Interviewer: A phenylalanine on one target helix sits amid a cluster of binder side chains. It belongs to a DinB family protein from Weeksellaceae, possibly a single domain of it.

The target sequence is MNYQILRTIIDTELKRFEIISEDEWVYKASPEKWSRKEILGHLCDSAFTNIRRFVVTQYKENENIVYDQDEWVKAQNYQNIPAAEVINLWKDCSHCRKYAR

The starting minibinder, 93 residues long, is LSERLINATERVGTIVADIEEKYADEEGRIDQEKASAEITKELMKFRKKQKPTEEEKKKLAPVFLVGFMIANMKLPRRALDYAEKEYKEDGGQ

This is the structural model for those sequences.
């Protein structure tokens, strides 16, 4: 998949995000479940961790990198920041067009 | 940046995405120990098989980011669709 195809997928998801209300972004079925906004934030955390895995693998062997996903979502405080900010973070994590040239 | 490195990075990104989906629950939580072990193994294969020139190493980061963006595409849709389903089932608008 090239950058143009990936960019189209990202733009499609951004359009879906724009029509979702803040009430839906913050809704939690129970205290221990993630809201939609926390899930989007977690996907950013996962991207950061995979980048770290790739970088470390360039100079170390067999280094397993794990993290506490629930504690990261809590510490990042995704639930309490506006959905637009989490969406922007996800978009910026996905923006790599300048690096593909 | 060479076509071979771009294609190889896209393939490893797809493999990483498949591993994360394999070990993810409905909300997108991933069994970190199992996923990390398999991801690390695949990244080691990628490093061993790909022998970039010094010039290619200077440009590797953009190709690398494409791979990890692919990993983010499969999991976001499934987990976000699950959250939408829960909202609607609880009488959400």
């Amino acid at each position: 998949m090239n950058y143009q195809i990936l960019r189209t997928i990202i733009d499609t998801e951004l359009k879906r995000f724009e029509i979702i209300s803040e009430d839906e972004w913050v809704y939690k079925a129970s205290p221990e479940k993630w809201s939609r906004k926390e899930i989007l934030g977690h996907l950013c955390d996962s991207a950061f961790t995979n980048i770290r895995r790739f970088v470390v693998t360039q100079y170390k062997e067999n280094e397993n990198i794990v993290y506490d996903q629930d504690e990261w979502v809590k510490a990042q405080n995704y639930q309490n920041i506006p959905a637009a900010e989490v969406i922007n973070l996800w978009k910026d994590c996905s923006h790599c067009r300048k690096y593909a040239r | 940046l060479s076509e071979r490195l771009i294609n190889a990075t896209e393939r490893v990104g797809t493999i990483v995405a498949d591993i994360e989906e394999k070990y993810a629950d409905e909300e997108g939580r991933i069994d970190q120990e199992k996923a990390s072990a398999e991801i690390t193994k695949e990244l080691m294969k990628f490093r061993k098989k790909q022998k970039p020139t010094e010039e290619e190493k200077k440009k590797l980061a953009p190709v690398f980011l494409v791979g990890f963006m692919i990993a983010n595409m499969k999991l976001p849709r499934r987990a976000l669709d699950y959250a939408e389903k829960e909202y609607k089932e609880d009488g959400g608008q």

Designer: That is the target's Phe54. The structures here are predictions, and every binding outcome is computed from them rather than measured.

Interviewer: What does V66L do in the binder's third helix?

Designer: Predicted affinity is essentially unchanged. Val66 only grazes target Cys96, while leucine reaches target Leu6, with no evident benefit. The starting design remains the running best.

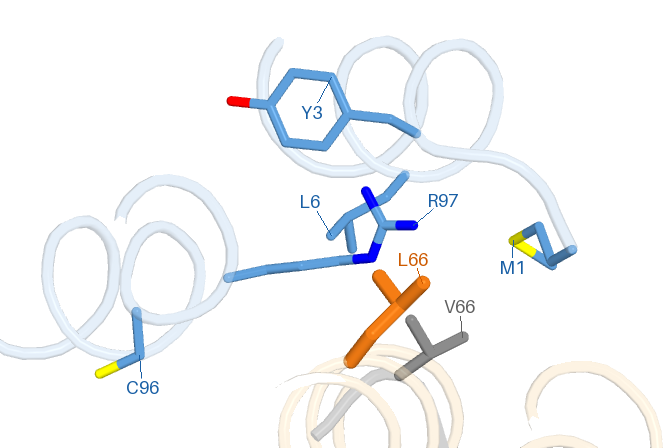
V66L near target Leu6 and Cys96, with the old side chain gray, the new one orange and target residues blue. Here and below, any dashes link polar atoms that lie close in one sampled model; the text follows the consensus of the predictions, so the two can differ.

Interviewer: And R29F in the loop, with L60M in the third helix?

Designer: Predicted affinity holds steady, so neither is kept. Phe29 gives up arginine's salt bridge to target Asp70 and hydrogen bond to the Glu32 backbone, but packs against target Trp34 and Gln69. Aromatic packing may compensate. Met60, like leucine, just brushes target Phe54.

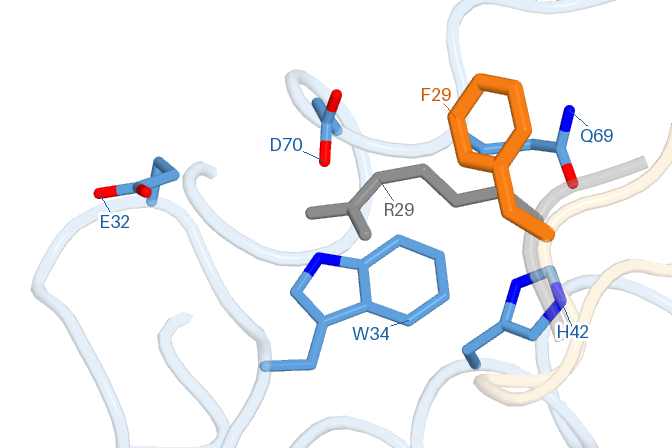
R29F beside target Glu32, Trp34, Gln69 and Asp70.

Interviewer: What about F64N and E84D, both in the third helix?

Designer: The mutant is predicted to bind about as tightly, and is set aside. Asn64 still meets target Phe54. The shorter Asp84 loses salt bridges to target Arg16 and Arg36 and sits near the like-charged Glu24. The contacts don't explain why that is tolerated.

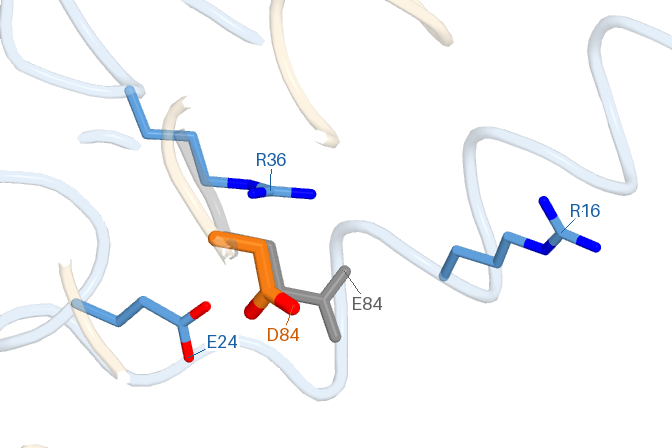
E84D among target Arg16, Glu24 and Arg36.

Interviewer: Suppose L43A in the second helix joins E86F in the third.

Designer: Predicted affinity hardly moves, and the running best stands. Ala43 loses target Arg53 but retains Phe54 and Thr57. Phe86 trades a salt bridge with target Lys33 for packing on Ala29. New hydrogen bonds elsewhere may offset the losses.

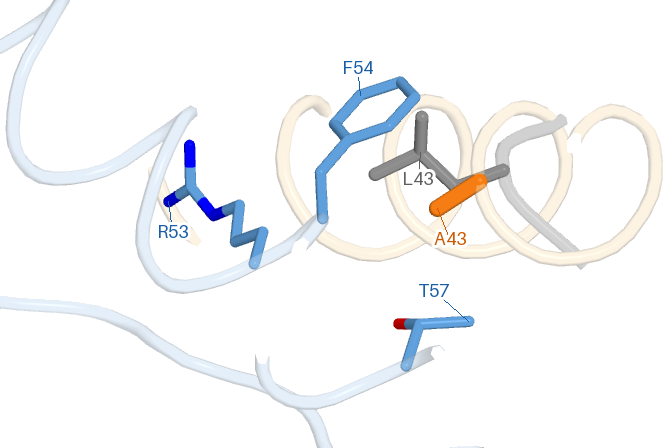
L43A facing target Arg53, Phe54 and Thr57.

Interviewer: How do L60Q and A79I fare in the third helix?

Designer: They are expected to reduce affinity and are dropped. Gln60 loses leucine's faint contact with target Phe54 and Gln58. Ile79 settles against target Ile39, but binder Leu80 loses that same partner, so the added bulk may merely displace a neighbor.

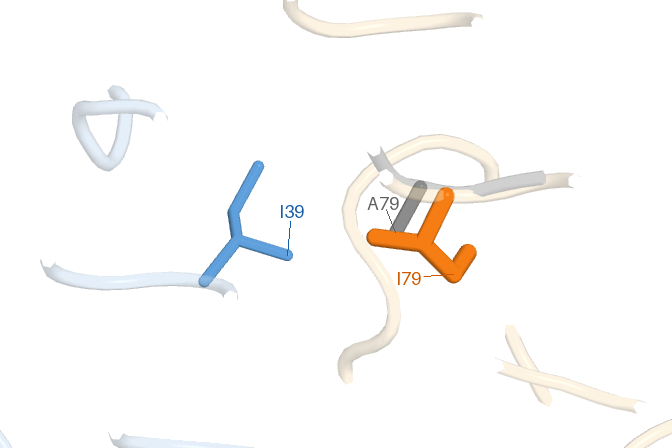
A79I next to target Ile39.

Interviewer: What comes of M44E in the second helix and Y87W in the third?

Designer: Predicted affinity rises, making this the running best. Met44 lies against target Thr57 and Glu61; glutamate keeps the Glu61 contact and hydrogen-bonds to the Asn62 backbone, a polar partner suited to its carboxylate. The broader Trp87 adds target Asp23 to tyrosine's contacts with Glu24 and Tyr27. Either edit could be responsible.

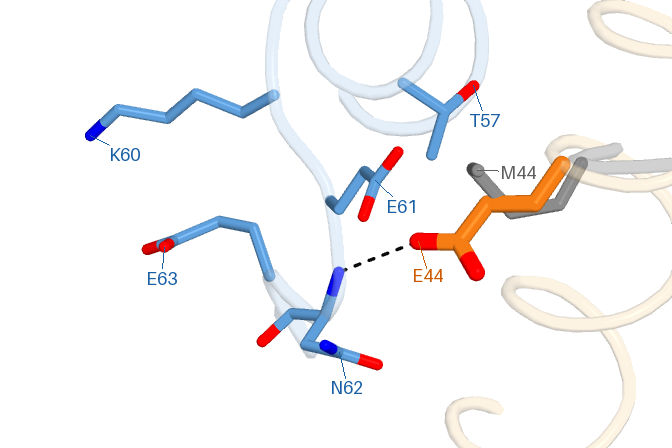
M44E by target Thr57, Glu61 and Asn62.

Interviewer: What if W87Y restores the tyrosine, alongside I15K in the first helix?

Designer: No real change in binding is predicted, and Trp87 stays. Position 15 has no lasting target contact either way. Tyr87 loses target Asp23 but still covers Glu24 and Tyr27. That hints that Glu44 matters more to the earlier gain, though Lys15 clouds the comparison.

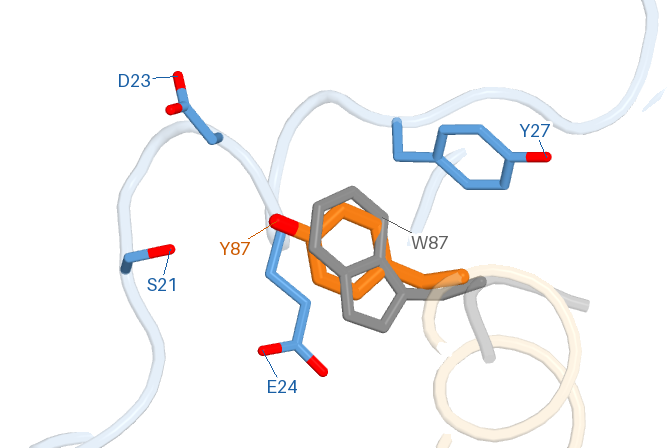
W87Y against target Asp23, Glu24 and Tyr27.

Interviewer: Take R29Q, with Q32E in the second helix.

Designer: This mutant is predicted to bind more weakly and is discarded. Gln29 keeps target Trp34 but loses the links to Asp70 and Glu32. Glu32 on the binder gains a salt bridge to target Arg53, yet loses the hydrogen bond to Gln69. Glutamine can both donate and accept hydrogen bonds, which may suit this spot better than charge does.

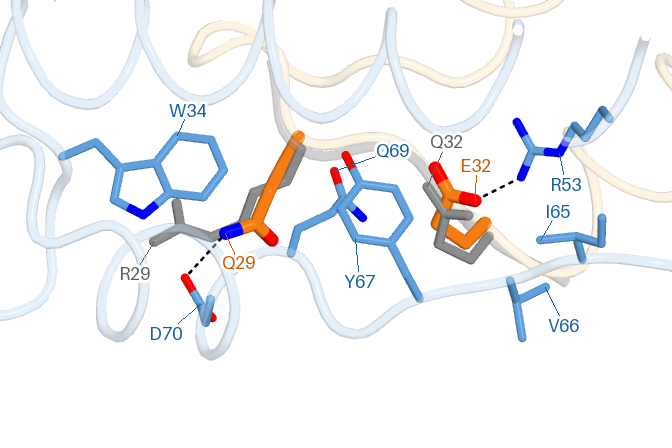
Q32E and R29Q with target Trp34, Arg53, Gln69 and Asp70.

Interviewer: And N72D alone, in the third helix?

Designer: Predicted affinity stays level, so Asn72 remains. Neither side chain holds a consistent target contact here, which probably leaves the new charge little to act on.

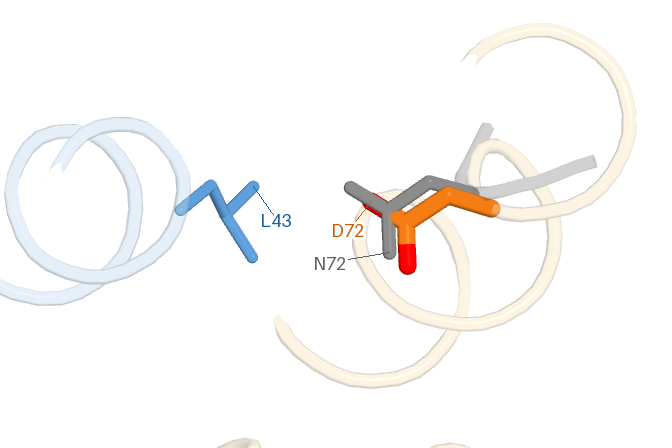
N72D near target Leu43.

Interviewer: What happens with F46G in the second helix?

Designer: It is predicted to weaken binding, so Phe46 stays. That ring packs against target Phe54, and glycine leaves nothing in its place. The lost aromatic contact is the likely cause, although glycine can also loosen a helix.

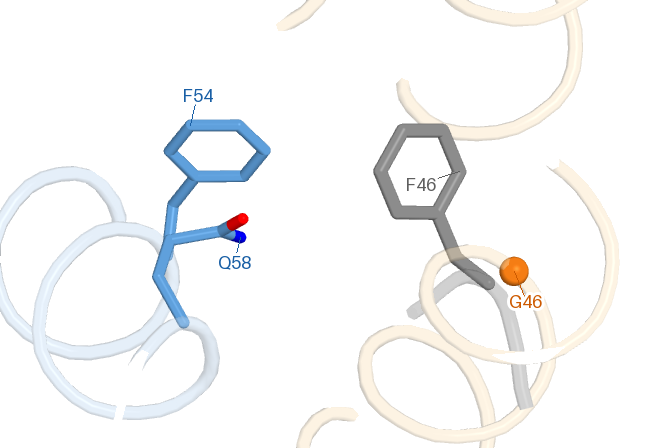
F46G opposite target Phe54 and Gln58.

Interviewer: How about Q32N, with A83L in the third helix?

Designer: Predicted affinity falls sharply, and both are rejected. The shorter Asn32 still bonds to target Arg53 and picks up the Tyr67 backbone, but no longer reaches Gln69. Leu83 extends from target Arg36 to Ile39, while binder Leu80 again loses Ile39. Lost reach, crowding or both could explain it.

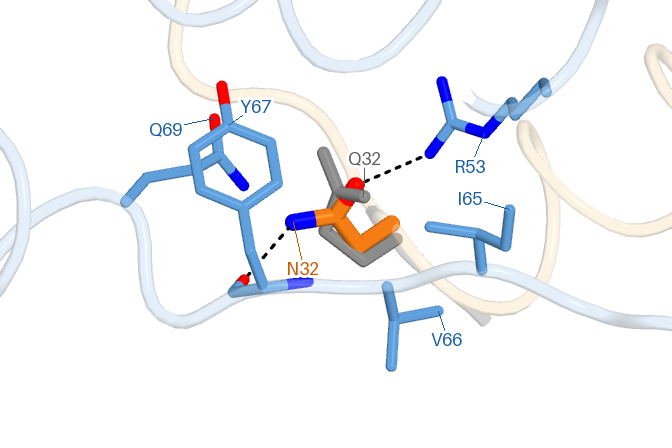
Q32N among target Arg53, Val66, Tyr67 and Gln69.

Interviewer: What do K57Q and A61W do in the third helix?

Designer: Together they are expected to reduce affinity, and neither is retained. Gln57 still touches target Gln58 but loses lysine's hydrogen bond to its backbone. Trp61 reaches target Ile51, Phe54 and Cys96, far beyond alanine's light touch. Meanwhile binder Arg29 loses target Asp70 and binder Gln32 its bond to Gln69, so the large ring may shift the fit.

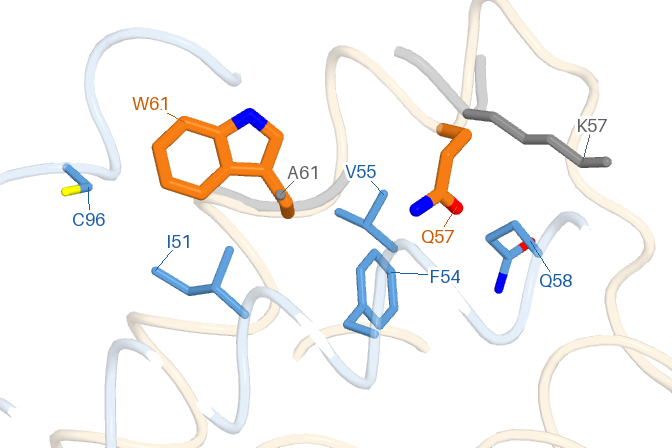
A61W and K57Q around target Ile51, Phe54, Gln58 and Cys96.

Interviewer: And the second-helix neighbors F46D and R47V?

Designer: The mutant is predicted to bind much more weakly and goes no further. Asp46 abandons target Phe54, as glycine does, and a carboxylate is a poor match for that nonpolar ring. Val47 scarcely reaches target Gln58, which arginine's long chain rests on. Both may contribute.

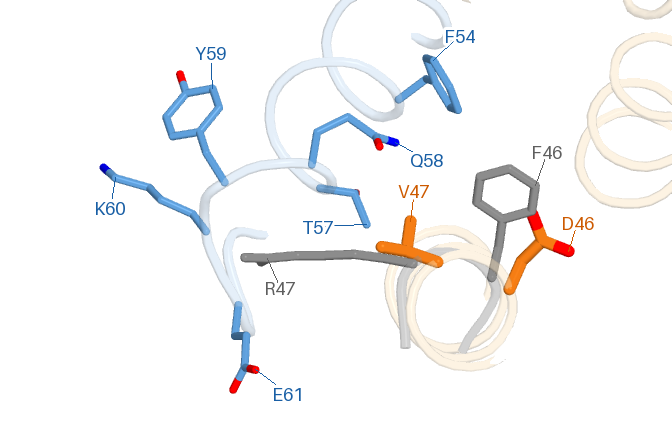
R47V and F46D near target Phe54, Thr57 and Gln58.

Interviewer: What of E20K in the first helix, with T40S in the second?

Designer: Predicted affinity falls steeply, and the running best is unchanged. The mutant has no reliable modelled placement, so its contacts are unknown. Before the edits, Glu20 hydrogen-bonds to target Ser46 and Asn50 and pairs with Arg53, while Thr40 bonds to target Asn64. Lysine would plausibly repel Arg53, but the serine's share cannot be separated.

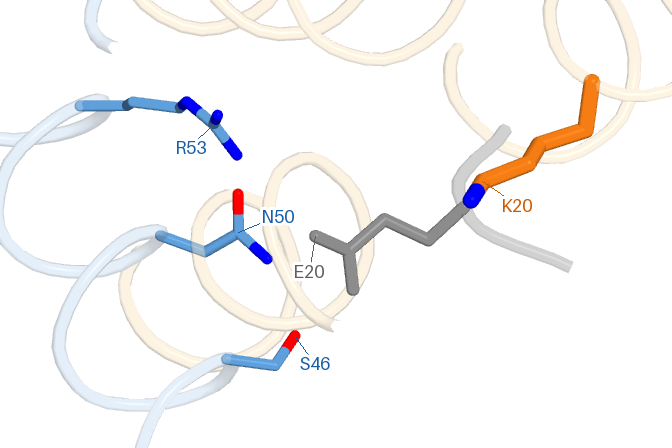
E20K laid onto the earlier design's pose, beside target Ser46, Asn50 and Arg53.

Interviewer: What if R29Q is paired with F64Y?

Designer: That combination is predicted to weaken binding and is left behind. Gln29 keeps target Trp34, but its link to Asp70 is only a hydrogen bond, and the Glu32 bond disappears. Tyr64 retains target Phe54 and swaps Asn50 for a hydrogen bond to Gln58. Both Gln29 mutants lose ground whereas the Phe29 mutant doesn't, so a large side chain may matter more than charge, though none isolates the position.

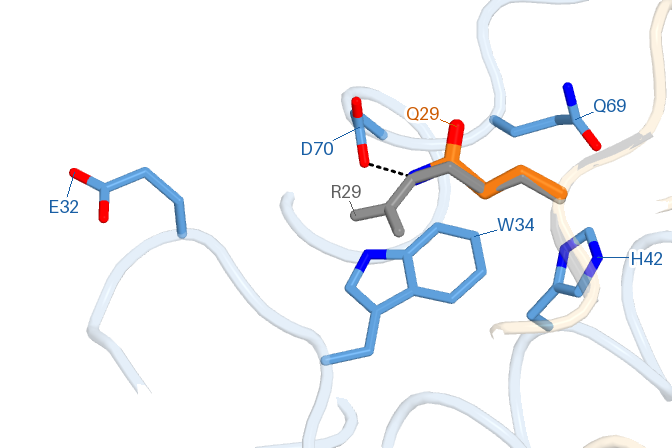
R29Q beside target Glu32, Trp34 and Asp70.

Interviewer: How do E33K in the second helix and F68Y in the third turn out?

Designer: They are expected to enhance affinity, and the mutant becomes the running best. Position 33 only skims target Val66 with either charge. Tyr68 preserves the ring's packing on target Ala47 and Asn50 and adds a hydrogen bond to Asn50, although binder Glu20 loses its bond to target Ser46. The hydroxyl is the more visible explanation, but the charge reversal could also help.

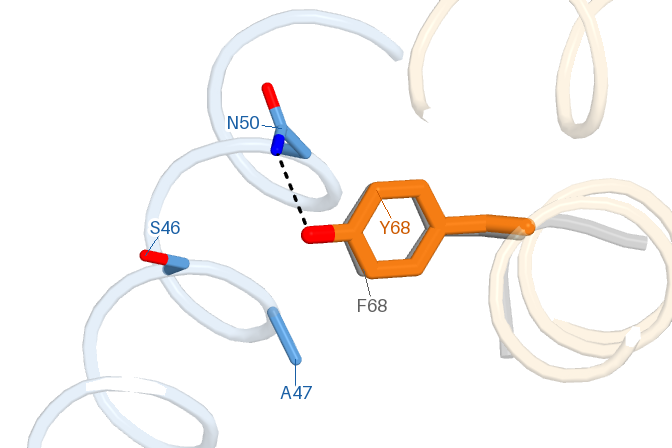
F68Y with target Ser46, Ala47 and Asn50.

Interviewer: And P76L, within the third helix?

Designer: The mutant is predicted to bind more tightly and takes over as the running best. Proline touches target Leu43; leucine keeps that contact and reaches Trp90. It probably fills this hydrophobic patch better, and restoring a backbone NH may also steady the helix.

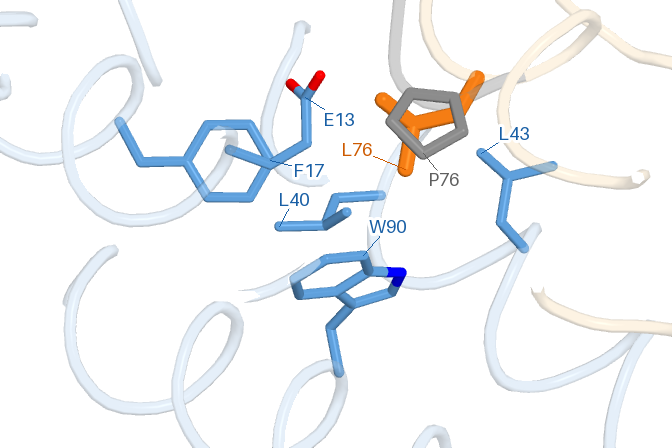
P76L by target Phe17, Leu43 and Trp90.

Interviewer: What does A83V do?

Designer: It leaves predicted affinity about where it is, so Ala83 stays. Valine adds target Tyr27 to the Arg36 contact, while binder Glu84 loses its packing on Arg36, perhaps an even trade.

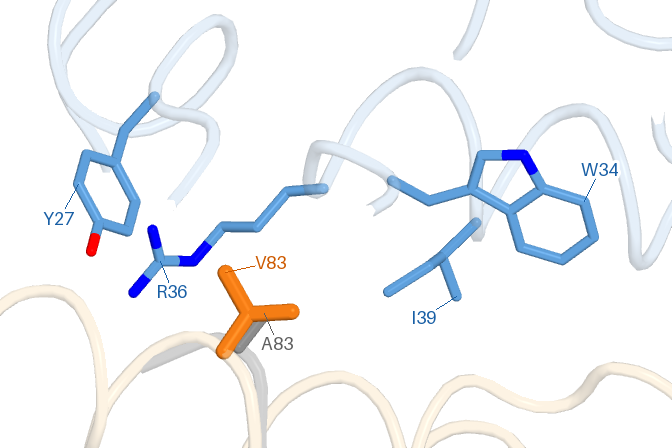
A83V among target Tyr27, Arg36 and Ile39.

Interviewer: And A61P with R77K, both in the third helix?

Designer: Binding is predicted to be much the same, and neither is adopted. Pro61 adds target Val55 to alanine's Phe54 contact. Lys77 keeps the salt bridge to target Glu13 and avoids arginine's closeness to Arg16, suggesting either positive side chain can serve.

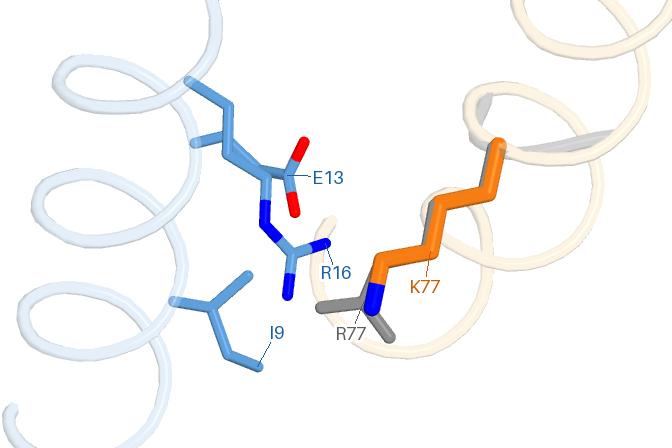
R77K near target Ile9, Glu13 and Arg16.

Interviewer: Which design is best overall?

Designer: The one carrying E33K, M44E, F68Y, P76L and Y87W. Its predicted affinity is far above the start's, and its interface is modelled with confidence.

Its sequence is LSERLINATERVGTIVADIEEKYADEEGRIDQKKASAEITKELEKFRKKQKPTEEEKKKLAPVFLVGYMIANMKLLRRALDYAEKEWKEDGGQ

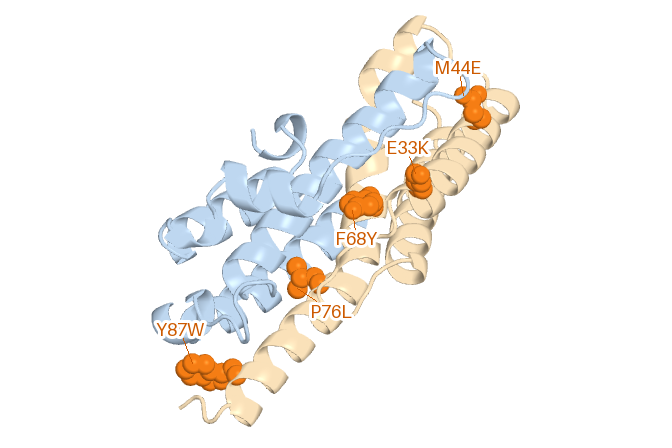
The whole final complex, with the target pale blue, the binder pale orange and side chains that differ from the start as orange spheres.

Interviewer: So what does this target want from a binder?

Designer: The predictions favor nonpolar cover for target Phe54, notably from binder Phe46, and a leucine at binder position 76 against target Leu43 and Trp90. Those two positions have the cleanest evidence, from single edits.

The rest is inferred from pairs. The predictions favor an acidic binder Glu20 near target Asn50 and Arg53, and Gln32 with the reach to bond both target Arg53 and Gln69. They also favor binder Tyr68 bonding to target Asn50, and Glu44 bonding to the target's Asn62 backbone. On the binder, a large residue at 29 suits target Trp34, an aromatic at 87 suits target Tyr27, and a positive charge at 77 suits target Glu13.

They disfavor stripping the ring from binder position 46 and, less certainly, reversing the charge at 20, shortening 32 or 47, or adding substantial bulk at 61, 79 or 83. An extra contact often brings no predicted gain when another is lost to make room for it.